# Shaping an antibody interface against PqqD

The target was PqqD, a peptide chaperone of pyrroloquinoline quinone biosynthesis from Pseudomonadota: MKDKTRSRRRTVRLAAGHHLQRDPAGSGHLLISPTGSVQLNESAAAILALCDGTQTREEIVARIVRAKDDRLADDVRAFLDAARRRGWIVEG

The starting design was an antibody Fv: VH: QVQLVQSGAEVKKPGASVKVSCKASGYTFTKYAIHWVRQAPGQRPEWMGWILPKDGGTKYSQKFQDRVNLTRDTSASTVFMELINLRFEDTAIYYCIRMQGIAPWGQGTLVTVSS VL: EIVLTQSPLSLPVTLGQPASISCRSSQDDPKWIVDKFLNWFQQRPGQSPRRLIYKVSNRDSGVPDRFSGSGSGTDFTLRISRVEAEDIGVYYCMQGQNYPLTFGQGTRLEIK

Modelled complex:
Amino acid sequence: MKDKTRSRRRTVRLAAGHHLQRDPAGSGHLLISPTGSVQLNESAAAILALCDGTQTREEIVARIVRAKDDRLADDVRAFLDAARRRGWIVEG
Amino acid sequence: QVQLVQSGAEVKKPGASVKVSCKASGYTFTKYAIHWVRQAPGQRPEWMGWILPKDGGTKYSQKFQDRVNLTRDTSASTVFMELINLRFEDTAIYYCIRMQGIAPWGQGTLVTVSS
Amino acid sequence: EIVLTQSPLSLPVTLGQPASISCRSSQDDPKWIVDKFLNWFQQRPGQSPRRLIYKVSNRDSGVPDRFSGSGSGTDFTLRISRVEAEDIGVYYCMQGQNYPLTFGQGTRLEIK
């Protein structure tokens, strides 16, 4: 590896004590957390499923919104901001 | 039956530390987070943090993060809350709490800070 | 952080009459989040708090059905359909949505 200009890459993952679980009683998804279980809509579950430590914030945004619709990008960023404030995800 | 049983009352001087224990019984100790909350006389409860007994992971309130340390002993089904550099305003009842499922509160531990 | 504001702070009630306690949150959630972690606790004199209601409207096991919770957005209500003497105490709302977890100021329920 001869490239010395590589910048820090911050990937997103679920925080400790958090994991996704399919709701066995319904068609939705649950986030299991230290404060309780959270029922997620399909969009929230899809975003959190990408928070596996392999993708940056903007890579997740791009995958969800498919680059064609910039209006969805702000919604995904708002969700990621809310999830970070709630302690569901971390960057590192 | 599900229970959280705490250690007894403590009297401390300013600048000292206190360590309160909380023993869980009646459920799988490693399954649920244990939260710590304190309540000063006449005041609302104040959240301090939680610990995951399975791996020891913690989350702290920013107000307390420099002074509180949460630990556990899985072989004893017990969590511990240590608060250092005690001040008069740390006088309160300290509770351990499970918030998932059945939501027991410990009986509370009075910590009095006086000179 | 989220501030919870309870109203009233003191609530004198005649036995057998209904009571209603309001809790207002300083922030709402994005519409992507389905559940709201707004809980209600009862603290009888000299006792530890006890959870009555979790996630806005779900009664805990063993809580009498005269207690109910409702609300949406930033406005939440605990109702007691018929106050009994054992209901004396302080009632707190609590939010588990954002860290730090926060409580309301409390509402002291008293018998007239």
């Amino acid at each position: 590896m001869k490239d010395k200009t590589r910048s820090r890459r911050r990937t997103v993952r679920l925080a400790a004590g958090h994991h996704l679980q399919r709701d066995p009683a319904g068609s939705g998804h649950l986030l299991i957390s230290p404060t309780g279980s959270v029922q997620l809509n399909e969009s929230a579950a899809a975003i959190l499923a990408l928070c596996d430590g392999t993708q940056t914030r903007e890579e997740i945004v791009a995958r969800i919104v498919r680059a064609k619709d910039d209006r969805l990008a702000d919604d995904v960023r708002a969700f990621l901001d809310a999830a970070r404030r709630r302690g569901w995800i971390v960057e590192g | 039956q599900v229970q959280l049983v705490q250690s007894g009352a403590e009297v401390k001087k300013p600048g000292a530390s206190v360590k309160v224990s909380c023993k869980a019984s009646g459920y799988t100790f490693t399954k649920y987070a244990i939260h710590w909350v304190r309540q000063a006389p006449g005041q609302r409860p104040e959240w301090m943090g939680w610990i995951l007994p399975k791996d020891g992971g913690t989350k702290y309130s920013q107000k307390f993060q420099d002074r509180v340390n949460l630990t556990r002993d899985t072989s004893a089904s017990t969590v511990f809350m240590e608060l250092i550099n005690l001040r008069f305003e740390d006088t309160a009842i300290y509770y351990c709490i499970r918030m998932q499922g059945i939501a027991p509160w410990g009986q509370g531990t009075l910590v009095t800070v006086s000179s | 952080e989220i501030v919870l504001t309870q109203s009233p702070l003191s609530l004198p009630v005649t036995l057998g009459q209904p009571a209603s306690i309001s809790c207002r949150s300083s922030q709402d959630d994005p519409k992507w989040i389905v559940d709201k972690f707004l809980n209600w606790f009862q603290q009888r004199p000299g006792q530890s708090p006890r959870r009555l209601i979790y996630k806005v409207s779900n009664r805990d096991s063993g809580v009498p059905d005269r207690f109910s919770g409702s609300g949406s957005g930033t406005d939440f209500t605990l109702r007691i359909s018929r106050v009994e003497a054992e209901d004396i105490g302080v009632y707190y709302c609590m939010q588990g949505q954002n860290y730090p977890l926060t409580f309301g100021q409390g509402t002291r329920l008293e018998i007239k």

The site centred on a target segment running from Ser33 to Asn41. The VH domain gathered around Pro34, in a loop, and reached the neighbouring Ala16 and Gly17. The VL domain met Thr35, lay along the strand from Ser37 to Gln39, and extended to Phe79 and Arg86 on a helix and Trp88 just beyond it.

All structures and outcomes described here were computed, and none was tested experimentally. Numbering is sequential along each chain. Binder residues carry the label VH or VL, and unlabelled residues belong to the target. Each variant was built on the running best and compared with it.

## The heavy chain beside Pro34

The VH L52Y variant was predicted to bind far worse than the starting design. VH Leu52, in CDR-H2, had rested against Ala16, Gly17 and Pro34. Tyrosine brought a larger, more rigid side chain, but the complex could not be modelled reliably, so no particular contact could be blamed.

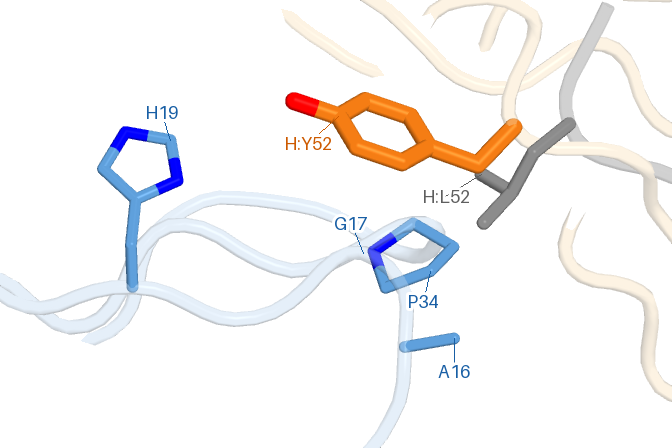
VH L52Y near Ala16, Gly17, His19 and Pro34, with the old side chain in gray, the new one in orange and target residues in blue. In every panel, a dashed line is a polar contact in that particular model; the description keeps to bonds found in a majority of the models.

With VH A33P, predicted binding came out much weaker. The methyl group of VH Ala33, in CDR-H1, had touched Pro34, and the variant had no dependable docked structure. Proline restricts the backbone and lacks an amide hydrogen, so it may have disturbed the shape of this contact. The starting design remained the running best.

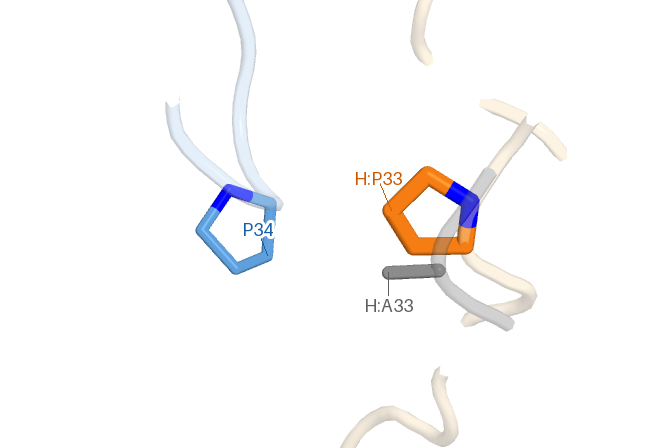
VH A33P beside Pro34.

## CDR-L1 and the target strand

For VL V34N, the model expected binding to hold, and the replacement was not kept. VL Val34 had packed against Gln39, Leu40 and Asn41. Asparagine retained only the Gln39 contact but formed a hydrogen bond between its own backbone and that of Gln39. The added bond may have offset the lost packing.

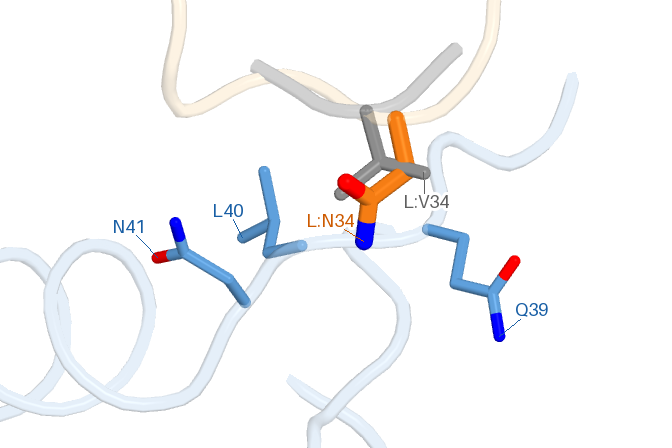
VL V34N alongside Gln39, Leu40 and Asn41.

VL F37Q gave a probable gain in predicted affinity and became the running best. The ring of VL Phe37 had lain across Thr35, Gly36, Ser37 and Val38, whereas glutamine made a hydrogen bond to the backbone of Ser37. Nearby, VL Trp32 gained a backbone-to-backbone bond with Asn41, and VL Ile33 exchanged its contact with Arg86 for one with Val38. An exposed strand offers polar backbone groups that an amide can pair with and a phenyl ring cannot, which may explain the improvement.

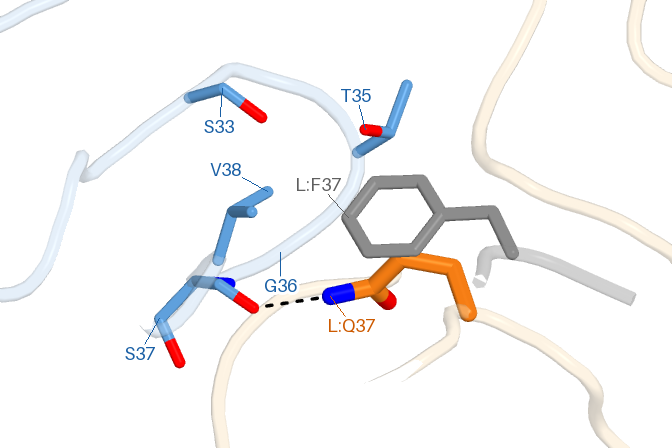
VL F37Q with Ser33 and the stretch from Thr35 to Val38.

The variant combining VH M99Y, VL I33V and VL D35N was predicted to bind far worse. VH Tyr99, like the methionine before it, only grazed Pro34 and Thr35. VL Ile33 had spanned Val38 and Trp88, but the shorter valine reached only Val38. VL Asn35 preserved the aspartate's bond to the Gln39 backbone and added another to that residue, while VL Lys55 lost its bond to the Ser37 backbone. The lost contacts may have outweighed the new one, although no single replacement could be held responsible.

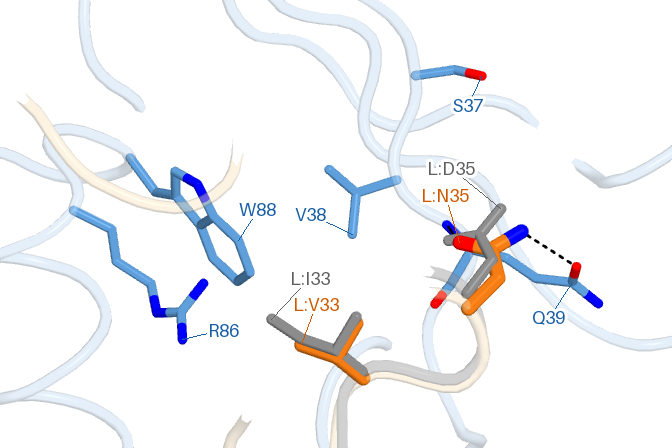
VL I33V and D35N among Ser37, Val38, Gln39, Arg86 and Trp88.

With VH A33Y, VL D35L and VL Q37Y together, computed binding came out much weaker than for the running best. No trustworthy complex emerged, so any explanation rested on chemistry. A leucine side chain could not reproduce the bond from VL Asp35 to the Gln39 backbone. One tyrosine removed the amide of VL Gln37 that had bonded to Ser37, and the other put a large ring where a methyl group had met Pro34.

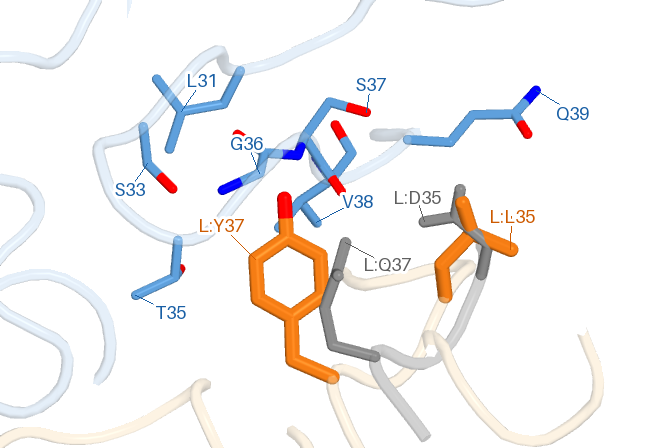
VL Q37Y and D35L near Leu31, Ser33 and the stretch from Thr35 to Gln39.

For VL W32L, I33E and D35N, the model expected binding to fall. VL Trp32 had covered Ala44, Phe79, Ala82 and Trp88 while bonding through its backbone to Asn41. Leucine touched only Phe79 and Arg86. VL Glu33 made no lasting contact in place of the packing on Val38 and Trp88, and VL Asn35 touched Gln39 without a hydrogen bond. The backbone bonds from VL Val34 to Gln39 and from VL Gln97 to Arg86 also disappeared. A smaller side chain and a charged one seemed poorly suited to this largely nonpolar patch, though neither was tested alone.

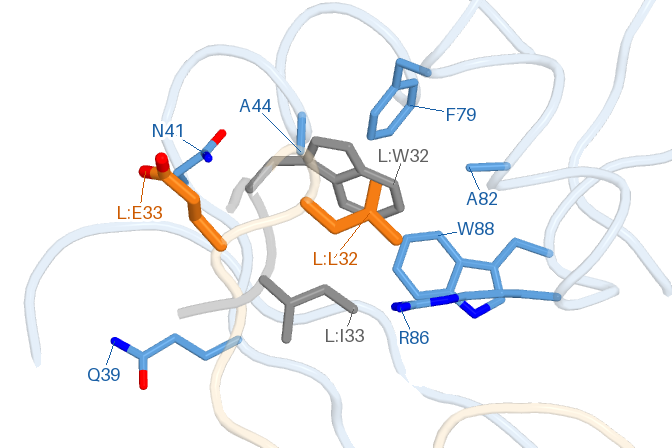
VL W32L and I33E with Gln39, Asn41, Ala44, Phe79, Ala82, Arg86 and Trp88.

The combination of VH P53T, VH M99L and VL I33Q probably made no real difference to predicted affinity. VH position 53 stayed clear of the target, while VH Leu99 packed on Thr35, which methionine had only brushed. VL Gln33 kept the Val38 contact and traded Trp88 for a hydrogen bond to Arg86. Elsewhere, VL Lys31 gained a backbone bond to Asn41, while VL Gly96 and VL Gln97 lost theirs to Thr35 and Arg86. These exchanges apparently balanced, and the VL F37Q design remained the running best.

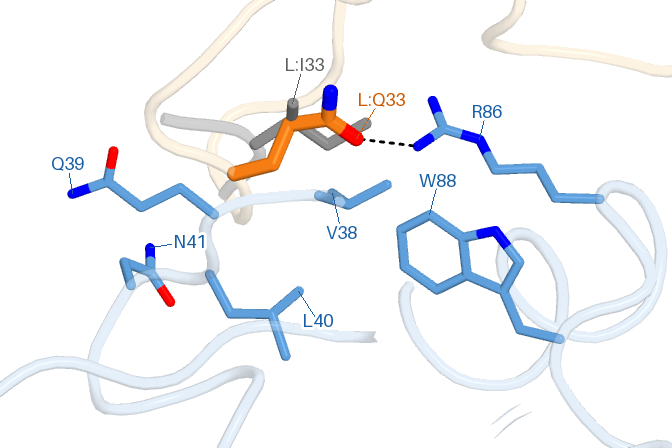
VL I33Q near the stretch from Val38 to Asn41, with Arg86 and Trp88.

## CDR-H2 and the CDR3 loops

The variant carrying VH L52Y, VL G96V and VL N98K was predicted to bind better, and all three replacements were carried forward. VH Tyr52 lay against Ala16 and Gly17, as leucine had. In CDR-L3, VL Val96 packed on Thr35 in place of the glycine's backbone hydrogen bond, while VL Lys98, like asparagine, scarcely reached Arg86.

The surroundings shifted too. Arg86 lost its salt bridge with VL Asp29 but gained packing from VL Trp32 and a further hydrogen bond from VL Gln97, and VH His35 moved its packing from Thr35 to Pro34. Valine could have supplied a useful nonpolar partner for the Thr35 methyl group, but the credit could not be divided. VH L52Y had fared very badly alone in the starting design, so its effect appeared to depend on the rest of the binder.

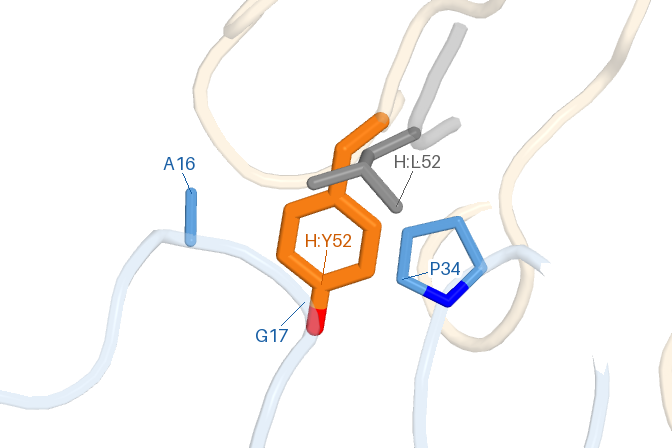
VH L52Y with Ala16, Gly17 and Pro34.

With VH M99L alone, predicted binding came out about equal to the new running best. VH Met99, in CDR-H3, now packed on Thr35, and leucine did the same. Either aliphatic side chain seemed adequate, and methionine was retained.

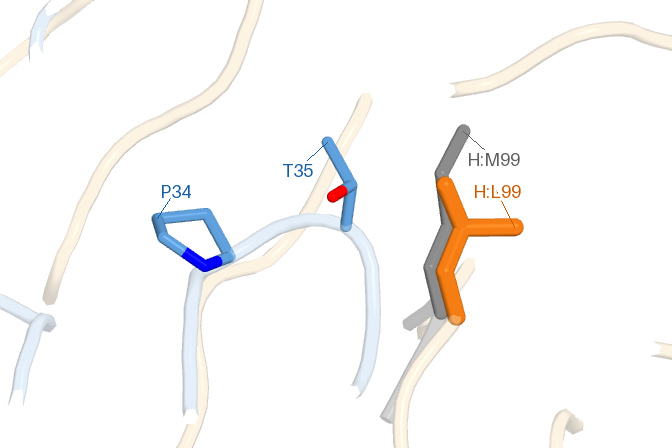
VH M99L beside Pro34 and Thr35.

For VH P53S, the model expected binding to stay level. Neither proline nor serine made sustained contact with the target, which probably explained the tolerance. VH His35 picked up a contact with Thr35 to no evident benefit, and the replacement was not adopted.

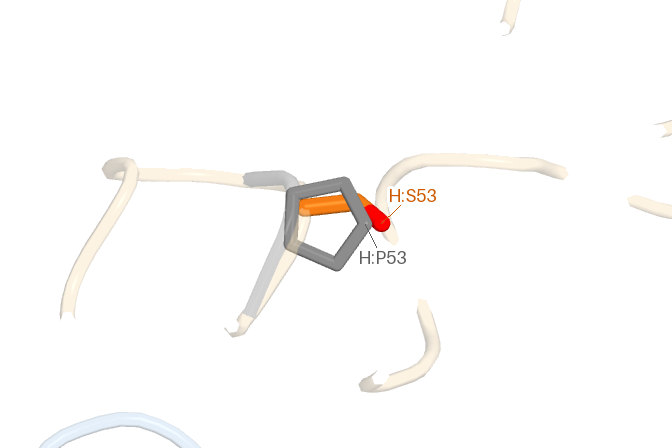
VH P53S, with no target residue close enough to be drawn.

VH A33S, VH Y52P and VL I33L together brought a probable large loss in predicted affinity. The original residues had packed, respectively, on Pro34, on Ala16 and Gly17, and on Val38 and Trp88. The variant could not be placed on the target with any confidence. Added polarity beside Pro34, a constrained CDR-H2 backbone or altered branching in CDR-L1 could each have contributed.

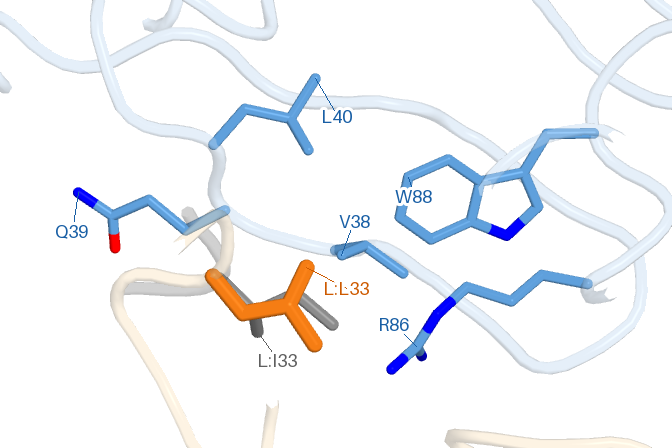
VL I33L near Val38, Gln39, Leu40, Arg86 and Trp88.

The variant with VH H35M, VL Q97Y and VL K98Q was predicted to bind worse. VH His35 had packed on Pro34 and bonded to its backbone, whereas methionine made no stable contact. VL Tyr97 kept its backbone bond to Arg86 but lost the glutamine's additional bond, and VL position 98 remained peripheral. VH Ala33 gained a backbone bond to Pro34, but VH Trp50 and VH Gln100 both lost their packing on that residue. The removal of two polar side-chain interactions was a plausible cause of the decline.

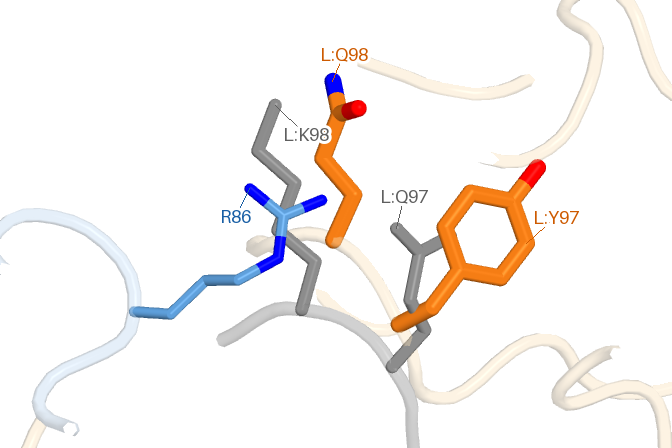
VL Q97Y and K98Q beside Arg86.

## Around Pro34, Thr35 and Arg86

With VH A33I, H35K and D55G, computed binding came out far weaker. VH Ile33 still touched Pro34, but VH Lys35 did not engage the target, suggesting that a flexible, charged donor was no substitute for the histidine ring. VH Gly55 gave up the aspartate's marginal contact with Ala16. VH Tyr52 also lost Ala16, and VH Gln100 lost its packing on Ser33, so the disruption extended beyond the replaced residues.

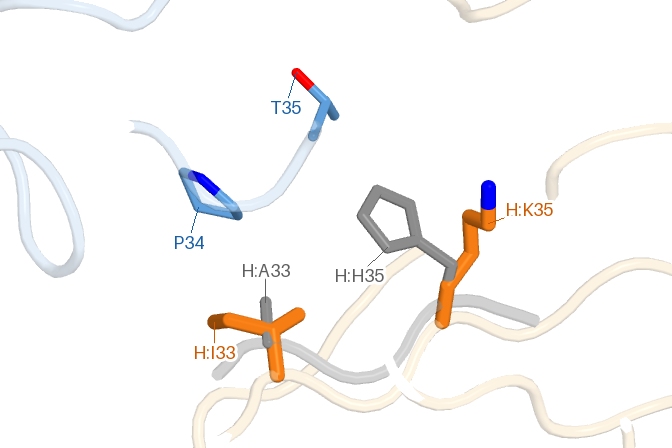
VH H35K and A33I next to Pro34 and Thr35.

For VH A33G, Y52A and D55N, the model expected binding to drop. VH Gly33 only skimmed Pro34, and VH Ala52 hardly reached Ala16 and Gly17. VH Asn55 remained as distant a partner for Ala16 as aspartate had been. Shortening two packing residues probably loosened the fit, despite new contacts from VH His35 to Thr35 and from VH Trp50 to His18.

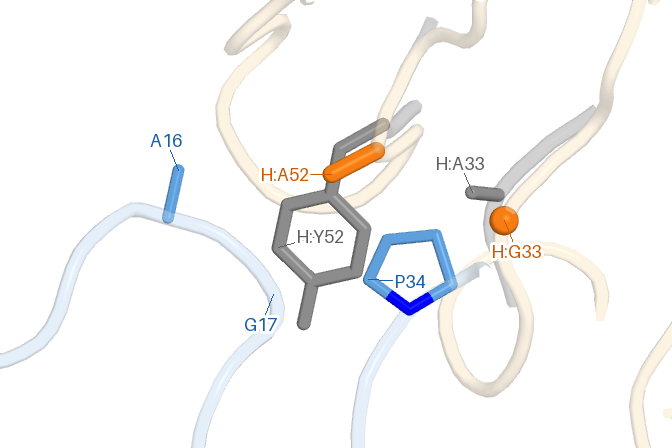
VH Y52A and A33G with Ala16, Gly17 and Pro34.

Combining VH M99L with VL Q97Y and K98G led to a probable steep loss in predicted affinity. VH Leu99 maintained the Thr35 contact, and VL Gly98 stayed at the fringe of Arg86. VL Tyr97 again kept only the backbone bond to Arg86, while VH His35 shifted its packing from Pro34 to Thr35. Because VH M99L had been neutral alone, suspicion fell on the VL pair. The missing bond and the extra flexibility of glycine were both possible causes, though the contacts changed little for so large a decline.

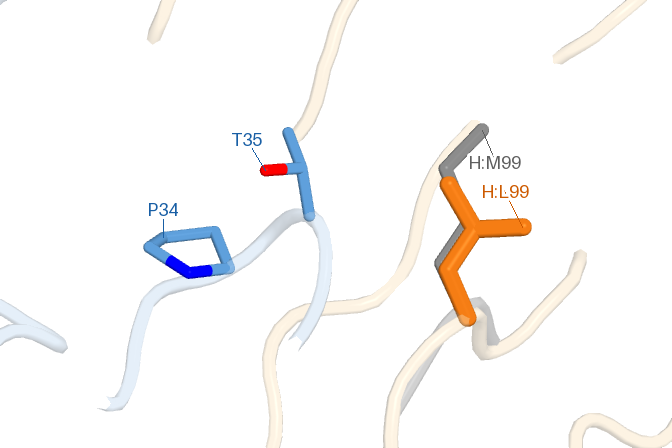
VH M99L near Pro34 and Thr35.

The VH H35A variant was predicted to bind worse. Alanine provided neither the histidine's hydrogen bond to the Pro34 backbone nor its packing, and VH Gln100 lost its packing on Ser33. This single replacement gave the most direct evidence for the value of VH His35, in agreement with the methionine and lysine variants.

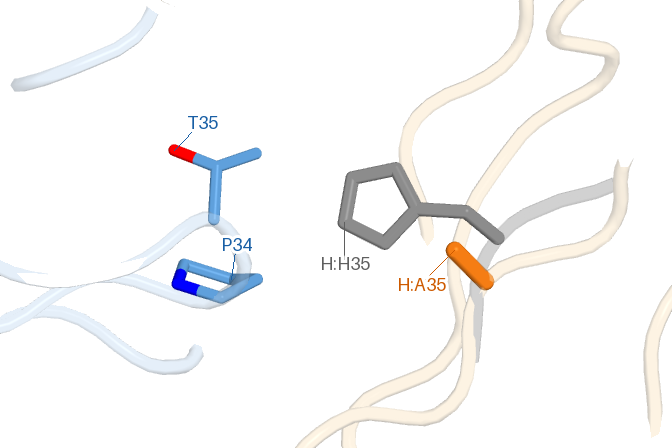
VH H35A beside Pro34 and Thr35.

## What the target wanted from a binder

The best design overall carried VH L52Y with VL F37Q, G96V and N98K. It was predicted to bind far better than the starting design, although confidence in its modelled interface was only moderate.

Its sequence was: VH: QVQLVQSGAEVKKPGASVKVSCKASGYTFTKYAIHWVRQAPGQRPEWMGWIYPKDGGTKYSQKFQDRVNLTRDTSASTVFMELINLRFEDTAIYYCIRMQGIAPWGQGTLVTVSS VL: EIVLTQSPLSLPVTLGQPASISCRSSQDDPKWIVDKQLNWFQQRPGQSPRRLIYKVSNRDSGVPDRFSGSGSGTDFTLRISRVEAEDIGVYYCMQVQKYPLTFGQGTRLEIK

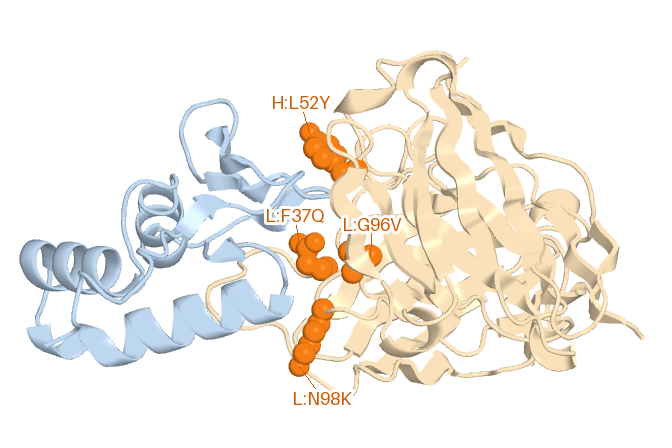
The whole final complex, with the target in pale blue, the binder in pale orange and side chains that differ from the start as orange spheres.

Around Pro34, the predictions favored a small residue at VH Ala33 and a hydrogen-bonding ring at VH His35, supported by VH Trp50 and VH Gln100. Thr35 was met by nonpolar packing from VH Met99 and from VL Val96, Tyr99 and Leu101. Ala16 and Gly17 accepted leucine or tyrosine at VH position 52, depending on context.

Along the strand, the predictions favored polar partners: VL Asp35 for the Gln39 backbone, VL Lys55 for Ser37, and glutamine over phenylalanine at VL position 37. In the final model that glutamine packed on Val38, so its earlier hydrogen bond may not have been the whole explanation. Toward the helix, the favored arrangement had the broad ring of VL Trp32 over Phe79, Ala82, Arg86 and Trp88, VL Ile33 bridging Val38 and Trp88, and VL Gln97 bonding to Arg86.

The clearest changes to avoid were proline at VH position 33 and removal of VH His35. On the less direct evidence of combined replacements, the predictions also disfavored shrinking VL Trp32 or VH Tyr52, placing a negative charge at VL position 33, and exchanging VL Gln97 for tyrosine. They left the most room at VH position 53, at VL position 34, where asparagine was tolerated, and at VH position 99, where leucine served as well as methionine.